# Side-chain changes in a minibinder against an archaeal Trm112 family protein

The target was an archaeal protein of the Trm112 family, whose members are known as partners of methyltransferases. Its site combined a helix near the N-terminus with several loops, offering nonpolar side chains and exposed backbone, bordered by charged residues.

Target sequence: MCKLKYRLMDILACPMCRNFPLRLIVFSRDSRYSVKETMRCELYCSYHDGLIEQLKETNCKECYSFEITDGLLICQRCGRWYAIIDEIPIMLPDNFRDRKREREFVERWGDKIPPEILKTLSME

Starting binder, 69 residues in four helices: MSYKELFEFDKEYLDESGSISVLHTFYKLNVKKLGKDSEDSKKLKELYKELIKEKFKNISENIIELLVN

Structure prediction before any mutation:
């Protein structure tokens, strides 16, 4: 079973321009997971949306209790976006992007996508 | 996505921070298509783990397993 934690965002960078961290927007998550052990992120906490060195405290027990099912990752440097579908971030270089999958994603989640980003996602 | 297709992919992506993201995607999609026990899935998992260890020298094995599962 795939389990996508906020923790993964501490290691993911844009596959094209290498910018880090990526902006995370969560559309759906499950909170049924009980955790016994947590570790603080090393560089960036996507749950609190801040660099670890600038955060005084982090609620990692709460953060680890969530599993992200669907969402959006945005590179703030180049404007590229990457869908999270069924707990898998689809972070592919441009040559490997599946435009049909992307259109279906925008159709399903369009109401939750920020308008400025929705314009970019709808371009052909 | 097979290990062979990834290996023939532009090596520039494999050598930089963005390649962790690509490897994660290829690994998870490959597992979904062929299963975690396929030869390609095993090779992708090991390459992904190696790259994580190179980028994050102090990362614990427990966290590495969390990230790859």
């Amino acid at each position: 079973m795939c389990k996508l934690k906020y923790r993964l965002m501490d290691i993911l960078a844009c596959p094209m321009c290498r910018n880090f961290p990526l902006r995370l927007i969560v559309f759906s998550r499950d909170s049924r997971y009980s955790v016994k052990e947590t570790m603080r992120c090393e560089l960036y906490c996507s749950y609190h949306d801040g660099l670890i060195e600038q955060l005084k405290e982090t609620n990692c027990k709460e953060c680890y209790s969530f599993e992200i099912t669907d969402g959006l990752l945005i590179c703030q440097r180049c404007g590229r976006w990457y869908a999270i579908i069924d707990e898998i971030p689809i972070m592919l270089p441009d040559n490997f992007r599946d435009r049909k999958r992307e259109r279906e994603f925008v159709e399903r989640w369009g109401d939750k996508i920020p308008p400025e980003i929705l314009k970019t996602l709808s371009m052909e | 996505m097979s290990y062979k297709e990834l290996f023939e992919f532009d090596k520039e992506y494999l050598d930089e921070s963005g390649s962790i993201s690509v490897l994660h995607t290829f690994y998870k999609l490959n597992v979904k298509k062929l299963g975690k026990d396929s030869e390609d899935s095993k090779k992708l998992k090991e390459l992904y783990k190696e790259l994580i260890k190179e980028k994050f020298k102090n990362i614990s094995e427990n966290i590495i397993e969390l990230l790859v599962n």

Every structure and binding effect described here was computed, and none was measured in an experiment. Each variant was compared with the reference, the best design up to that point, beginning with the starting binder.

## Variant 1: T25W

Binder T25, in helix 2, hydrogen-bonded to the backbone of target P89 and M91 and packed against I90, M91 and L92. Tryptophan was predicted to be very harmful. The model could not place this binder with confidence, so its contacts were unknown. The large ring probably could not fit where threonine had lain so close to the target backbone.

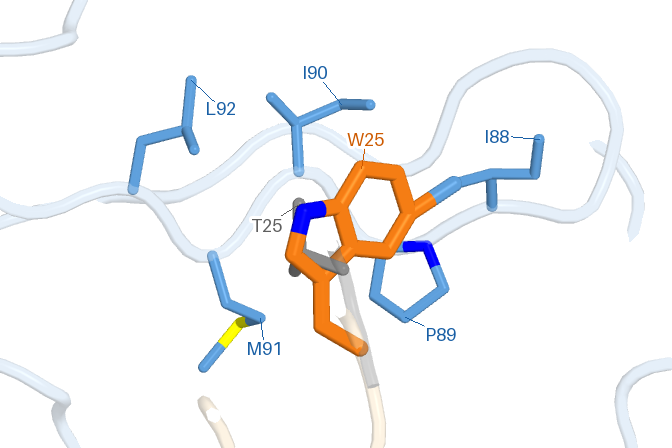
T25W beside target residues I88 to L92, with the old side chain gray, the new one orange and the target's residues blue. Throughout, dashed lines are the polar contacts of just the one model drawn; a bond that most other predictions lack is treated as absent in the text.

## Variant 2: I52Y

Binder I52, in helix 3, rested against target I11. With tyrosine, predicted affinity fell. Y52 kept that contact and added a hydrogen bond to target R7, while binder V22 and L67 reached target P15 and K5, respectively. These gains left the decline unexplained.

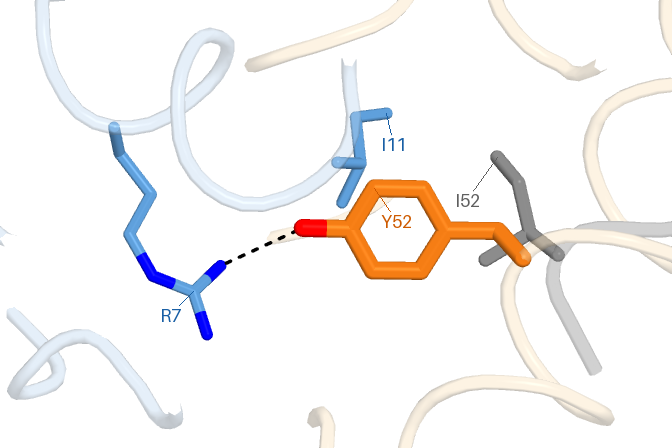
I52Y with target R7 and I11.

## Variant 3: H24W

Binder H24, in helix 2, lay against target L8 and P89. The tryptophan variant was less likely to bind, by the model. W24 kept both partners, and binder K32 and K55 gained contacts, but binder T25 lost target M91 and binder L67 lost target L8. The larger ring may have disturbed its neighbors' packing.

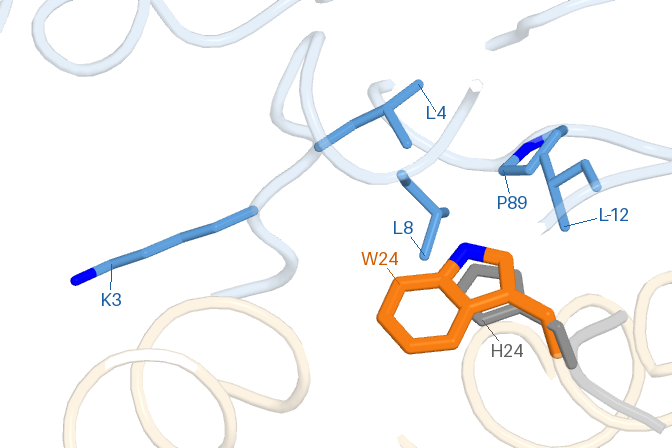
H24W with target residues including L8, L12 and P89.

## Variant 4: L66H

Binder L66, in helix 4, touched target K5 and Y64. Histidine was predicted to be harmless, though no improvement. H66 instead hydrogen-bonded to target E37 and packed against M39, apparently an even trade.

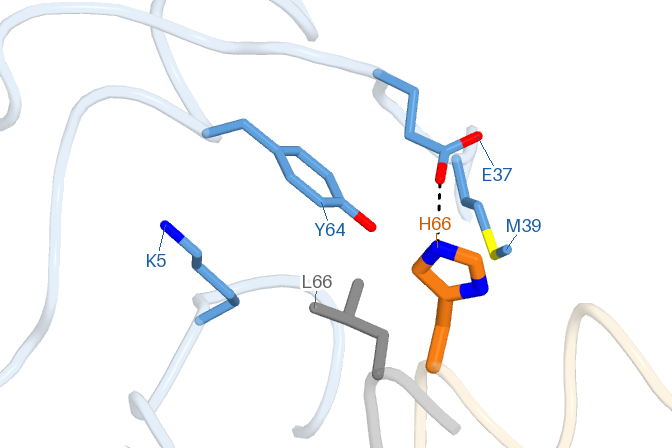
L66H with target K5, E37, M39 and Y64.

## Variant 5: L66V

The same binder leucine, next to target K5 and Y64, was shortened to valine. Predicted affinity held about level. V66 retained only K5, suggesting that the Y64 contact contributed little.

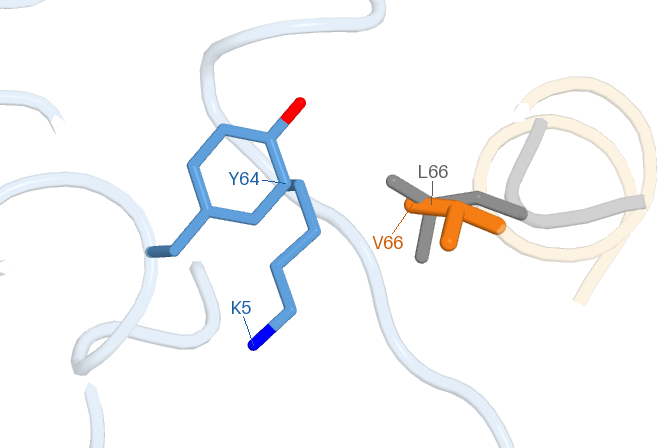
L66V with target K5 and Y64.

## Variant 6: I63E

Binder I63, in helix 4, packed against target M39. Glutamate was predicted to be helpful, and this variant became the reference. E63 still touched M39, now joined by binder L67, while binder F9 lost target P93 and binder L66 lost target Y64. A negative charge may have suited the vicinity of target R7, but no salt bridge appeared, so the reason remained uncertain.

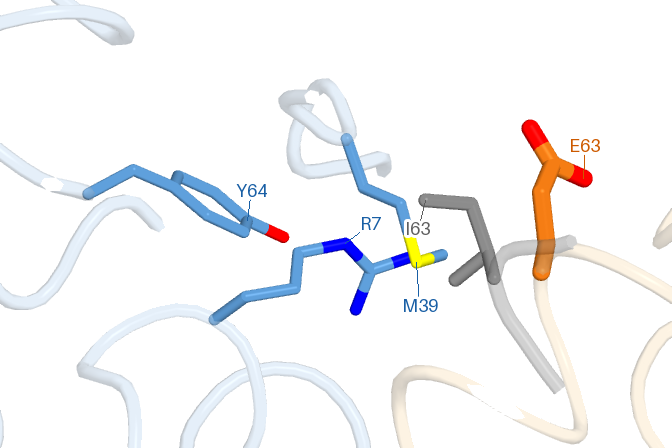
I63E with target R7, M39 and Y64.

## Variant 7: S21A

Binder S21, in helix 2, hydrogen-bonded to the backbone of target A13 and touched M91. Alanine lowered predicted affinity. A21 preserved the M91 contact but had no hydroxyl to offer A13, so the missing hydrogen bond was the likely cost.

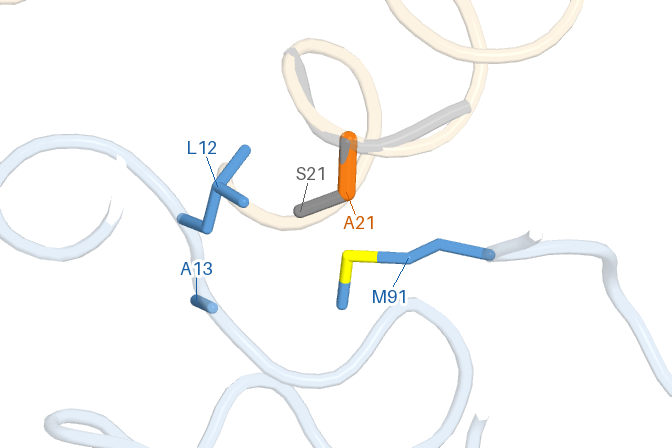
S21A with target L12, A13 and M91.

## Variant 8: N62K

Binder N62, in helix 4, only grazed target E37. With lysine, the binder was about as likely to bind, by the model. K62 formed a salt bridge with E37, but exposed ion pairs often repay little more than the cost of shedding water and restraining a flexible side chain.

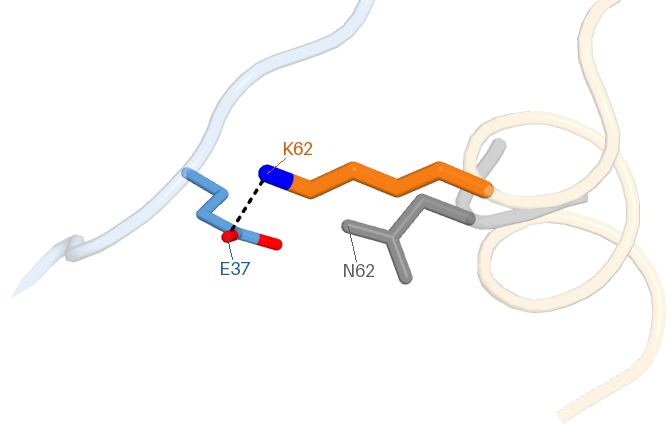
N62K with target E37.

## Variant 9: F56R

Binder F56, in the loop after helix 3, packed against target I11. On its replacement with arginine, predicted affinity rose sharply, and the new reference carried both I63E and F56R.

R56 itself had no lasting contact with the target, but the binder shifted position. Binder E63 formed a salt bridge with target R7, binder S17 made a backbone hydrogen bond with target R18, and binder N62 reached target M39. Binder I20 and L67 lost their packing against target I11 and R7, respectively, and binder K32 lost a salt bridge with target D86. The benefit seemed indirect: removing the ring may have let the binder settle into a better pose.

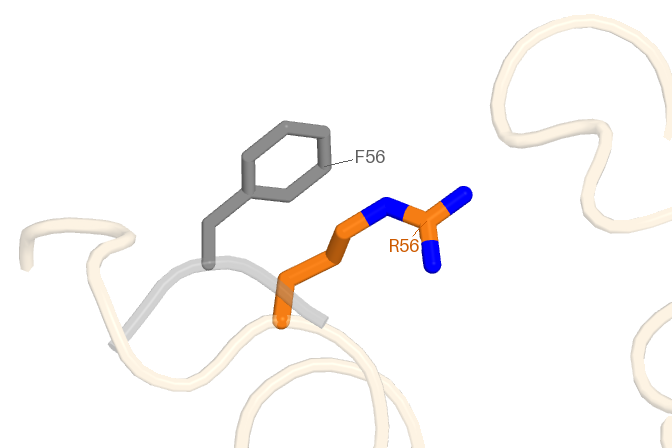
F56R with the old binder laid onto the new pose and no target residue near enough to draw.

## Variant 10: K32R

Binder K32, in helix 2, brushed target I88. Arginine left predicted affinity essentially unchanged. R32 packed against target D86 and I88, formed a salt bridge with D86 and hydrogen-bonded to its backbone. As with N62K, a new ion pair brought no clear benefit, perhaps because water competed for it.

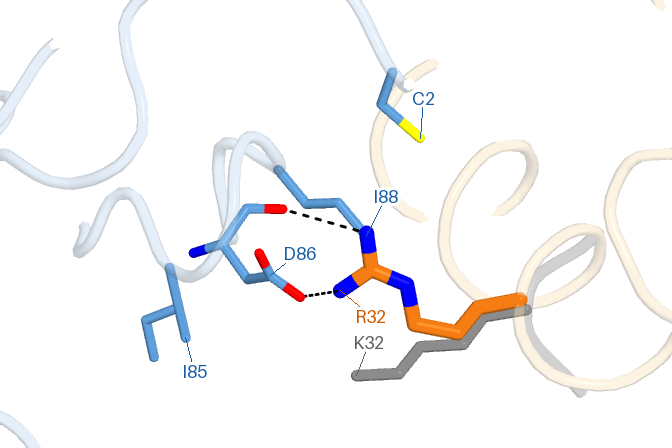
K32R with target C2, I85, D86 and I88.

## Variant 11: S19N

Binder S19, in the loop before helix 2, lightly touched target P15 and R18. Asparagine was predicted to be harmful. N19 hydrogen-bonded to the backbone of target C14, but binder L66 lost target M39. A larger residue in this loop may have nudged the binder enough to loosen distant packing.

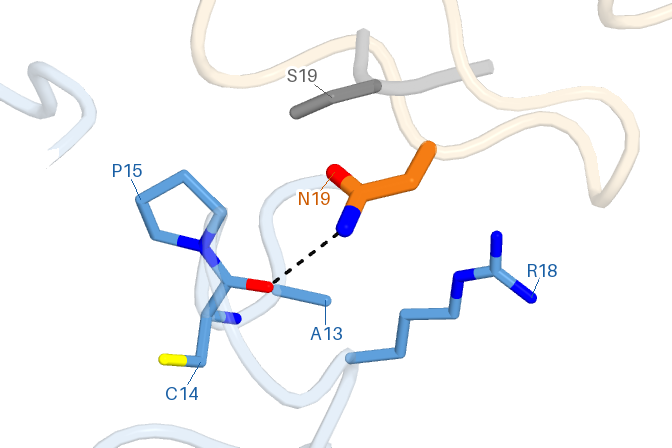
S19N with target A13, C14, P15 and R18.

## Variant 12: D10L

Binder D10, in helix 1, had no persistent contact with the target. Leucine made binding less likely, by the model. L10 did not reach the target either, although binder L29 gained target I90 and binder K32 regained its salt bridge with target D86. The contacts did not account for the loss.

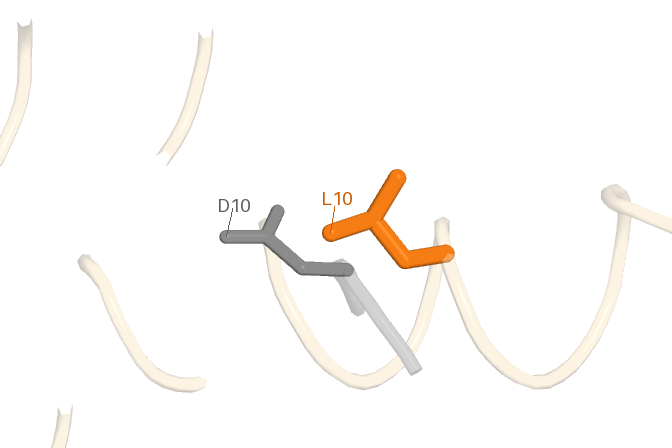
D10L, with no target residue near enough to draw.

## Variant 13: N62D

In the shifted pose, binder N62 lay against target M39. Aspartate was predicted to be harmless, with no clear gain. The similarly sized D62 kept that contact. Together with N62K, this suggested that charge mattered little here, although the two were tried in different poses.

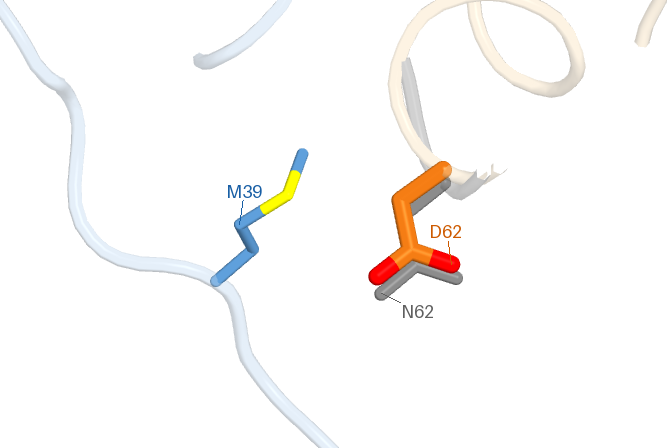
N62D with target M39.

## Variant 14: I20K

Binder I20, in helix 2, now made only slight contact with target I11. Predicted affinity fell steeply with lysine. K20 skimmed target I11 and L12, and the salt bridge between binder E63 and target R7 disappeared. A charge beside this nonpolar patch was probably costly, and isoleucine may also have supported the binder's own packing.

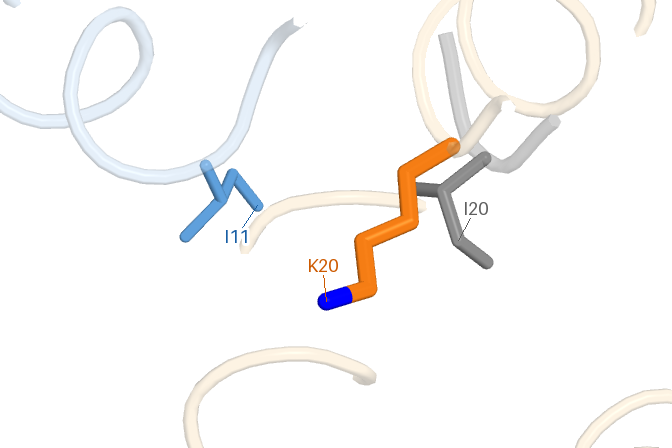
I20K with target I11.

## Variant 15: Y13L

Binder Y13, in helix 1, packed against target P93 and F96. The change to leucine was predicted to be harmful. L13 reached only F96, and binder F26 lost its own contact with that residue. Aromatic rings stack well against proline, and leucine probably could not cover the same surface.

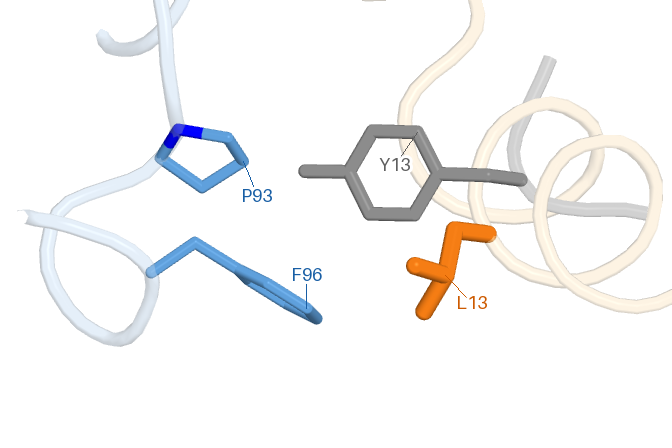
Y13L with target P93 and F96.

## Variant 16: L66F

Binder L66 now rested against target R7 and M39. With phenylalanine, predicted affinity dropped. F66 touched target K5, R7 and Y64 but left M39. Histidine and valine had been tolerated in the earlier pose, so either the larger ring fitted poorly or the shift had made this position more demanding.

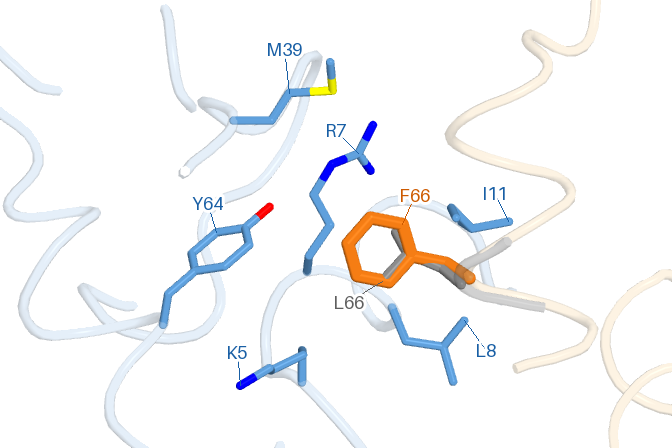
L66F with target K5, R7, L8, I11, M39 and Y64.

## Variant 17: S19W

Binder S19, at the fringe of target P15 and R18, was replaced by tryptophan. This variant was far less likely to bind, by the model. W19 found no stable partner and the pose moved. Binder F9 and Y13 gained contacts, but binder S17, N62 and E63 lost theirs with target R18, M39 and I11, respectively. As with asparagine, extra bulk seemed to unsettle the interface, here more severely.

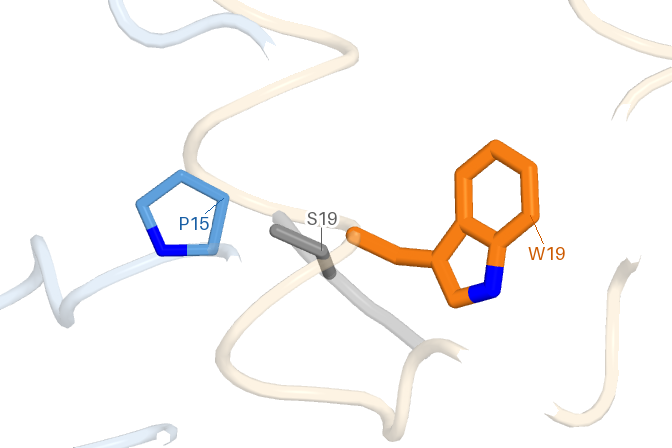
S19W with target P15.

## The resulting design

The best design carried I63E and F56R. It was far more likely to bind than the starting binder, by the model, and its interface was predicted with confidence.

Final sequence: MSYKELFEFDKEYLDESGSISVLHTFYKLNVKKLGKDSEDSKKLKELYKELIKEKRKNISENEIELLVN

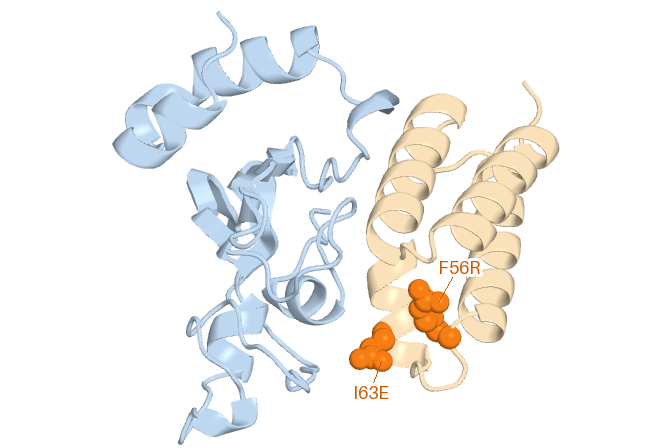
The final complex, with the target pale blue, the binder pale orange and the side chains that differ from the start as orange spheres.

## What the target wants from a binder

The predictions favored an interface centered on binder helix 2, with small hydroxyl-bearing residues meeting the target backbone: S21 at target A13, and T25 at target P89 and M91. Around them, they preferred histidine to tryptophan at binder position 24, isoleucine at 20 and 52 near target I11, and aromatic Y13 over target P93 and F96. Binder V22, F26, K28, L29 and L67 added packing but were never varied.

Toward the binder's C-terminus, the model favored arginine over phenylalanine at 56 and glutamate at 63, which in the final pose paired with target R7 despite lying near the like-charged target E42. Binder positions 32 and 62 tolerated the charged replacements tried, and 66 accepted histidine or valine in the starting pose.

The predictions argued against added bulk at binder positions 19, 24, 25 and 52, lysine at 20, leucine at 10 or 13, alanine at 21 and phenylalanine at 66. An extra hydrogen bond or salt bridge from the changed residue was not enough to raise predicted affinity.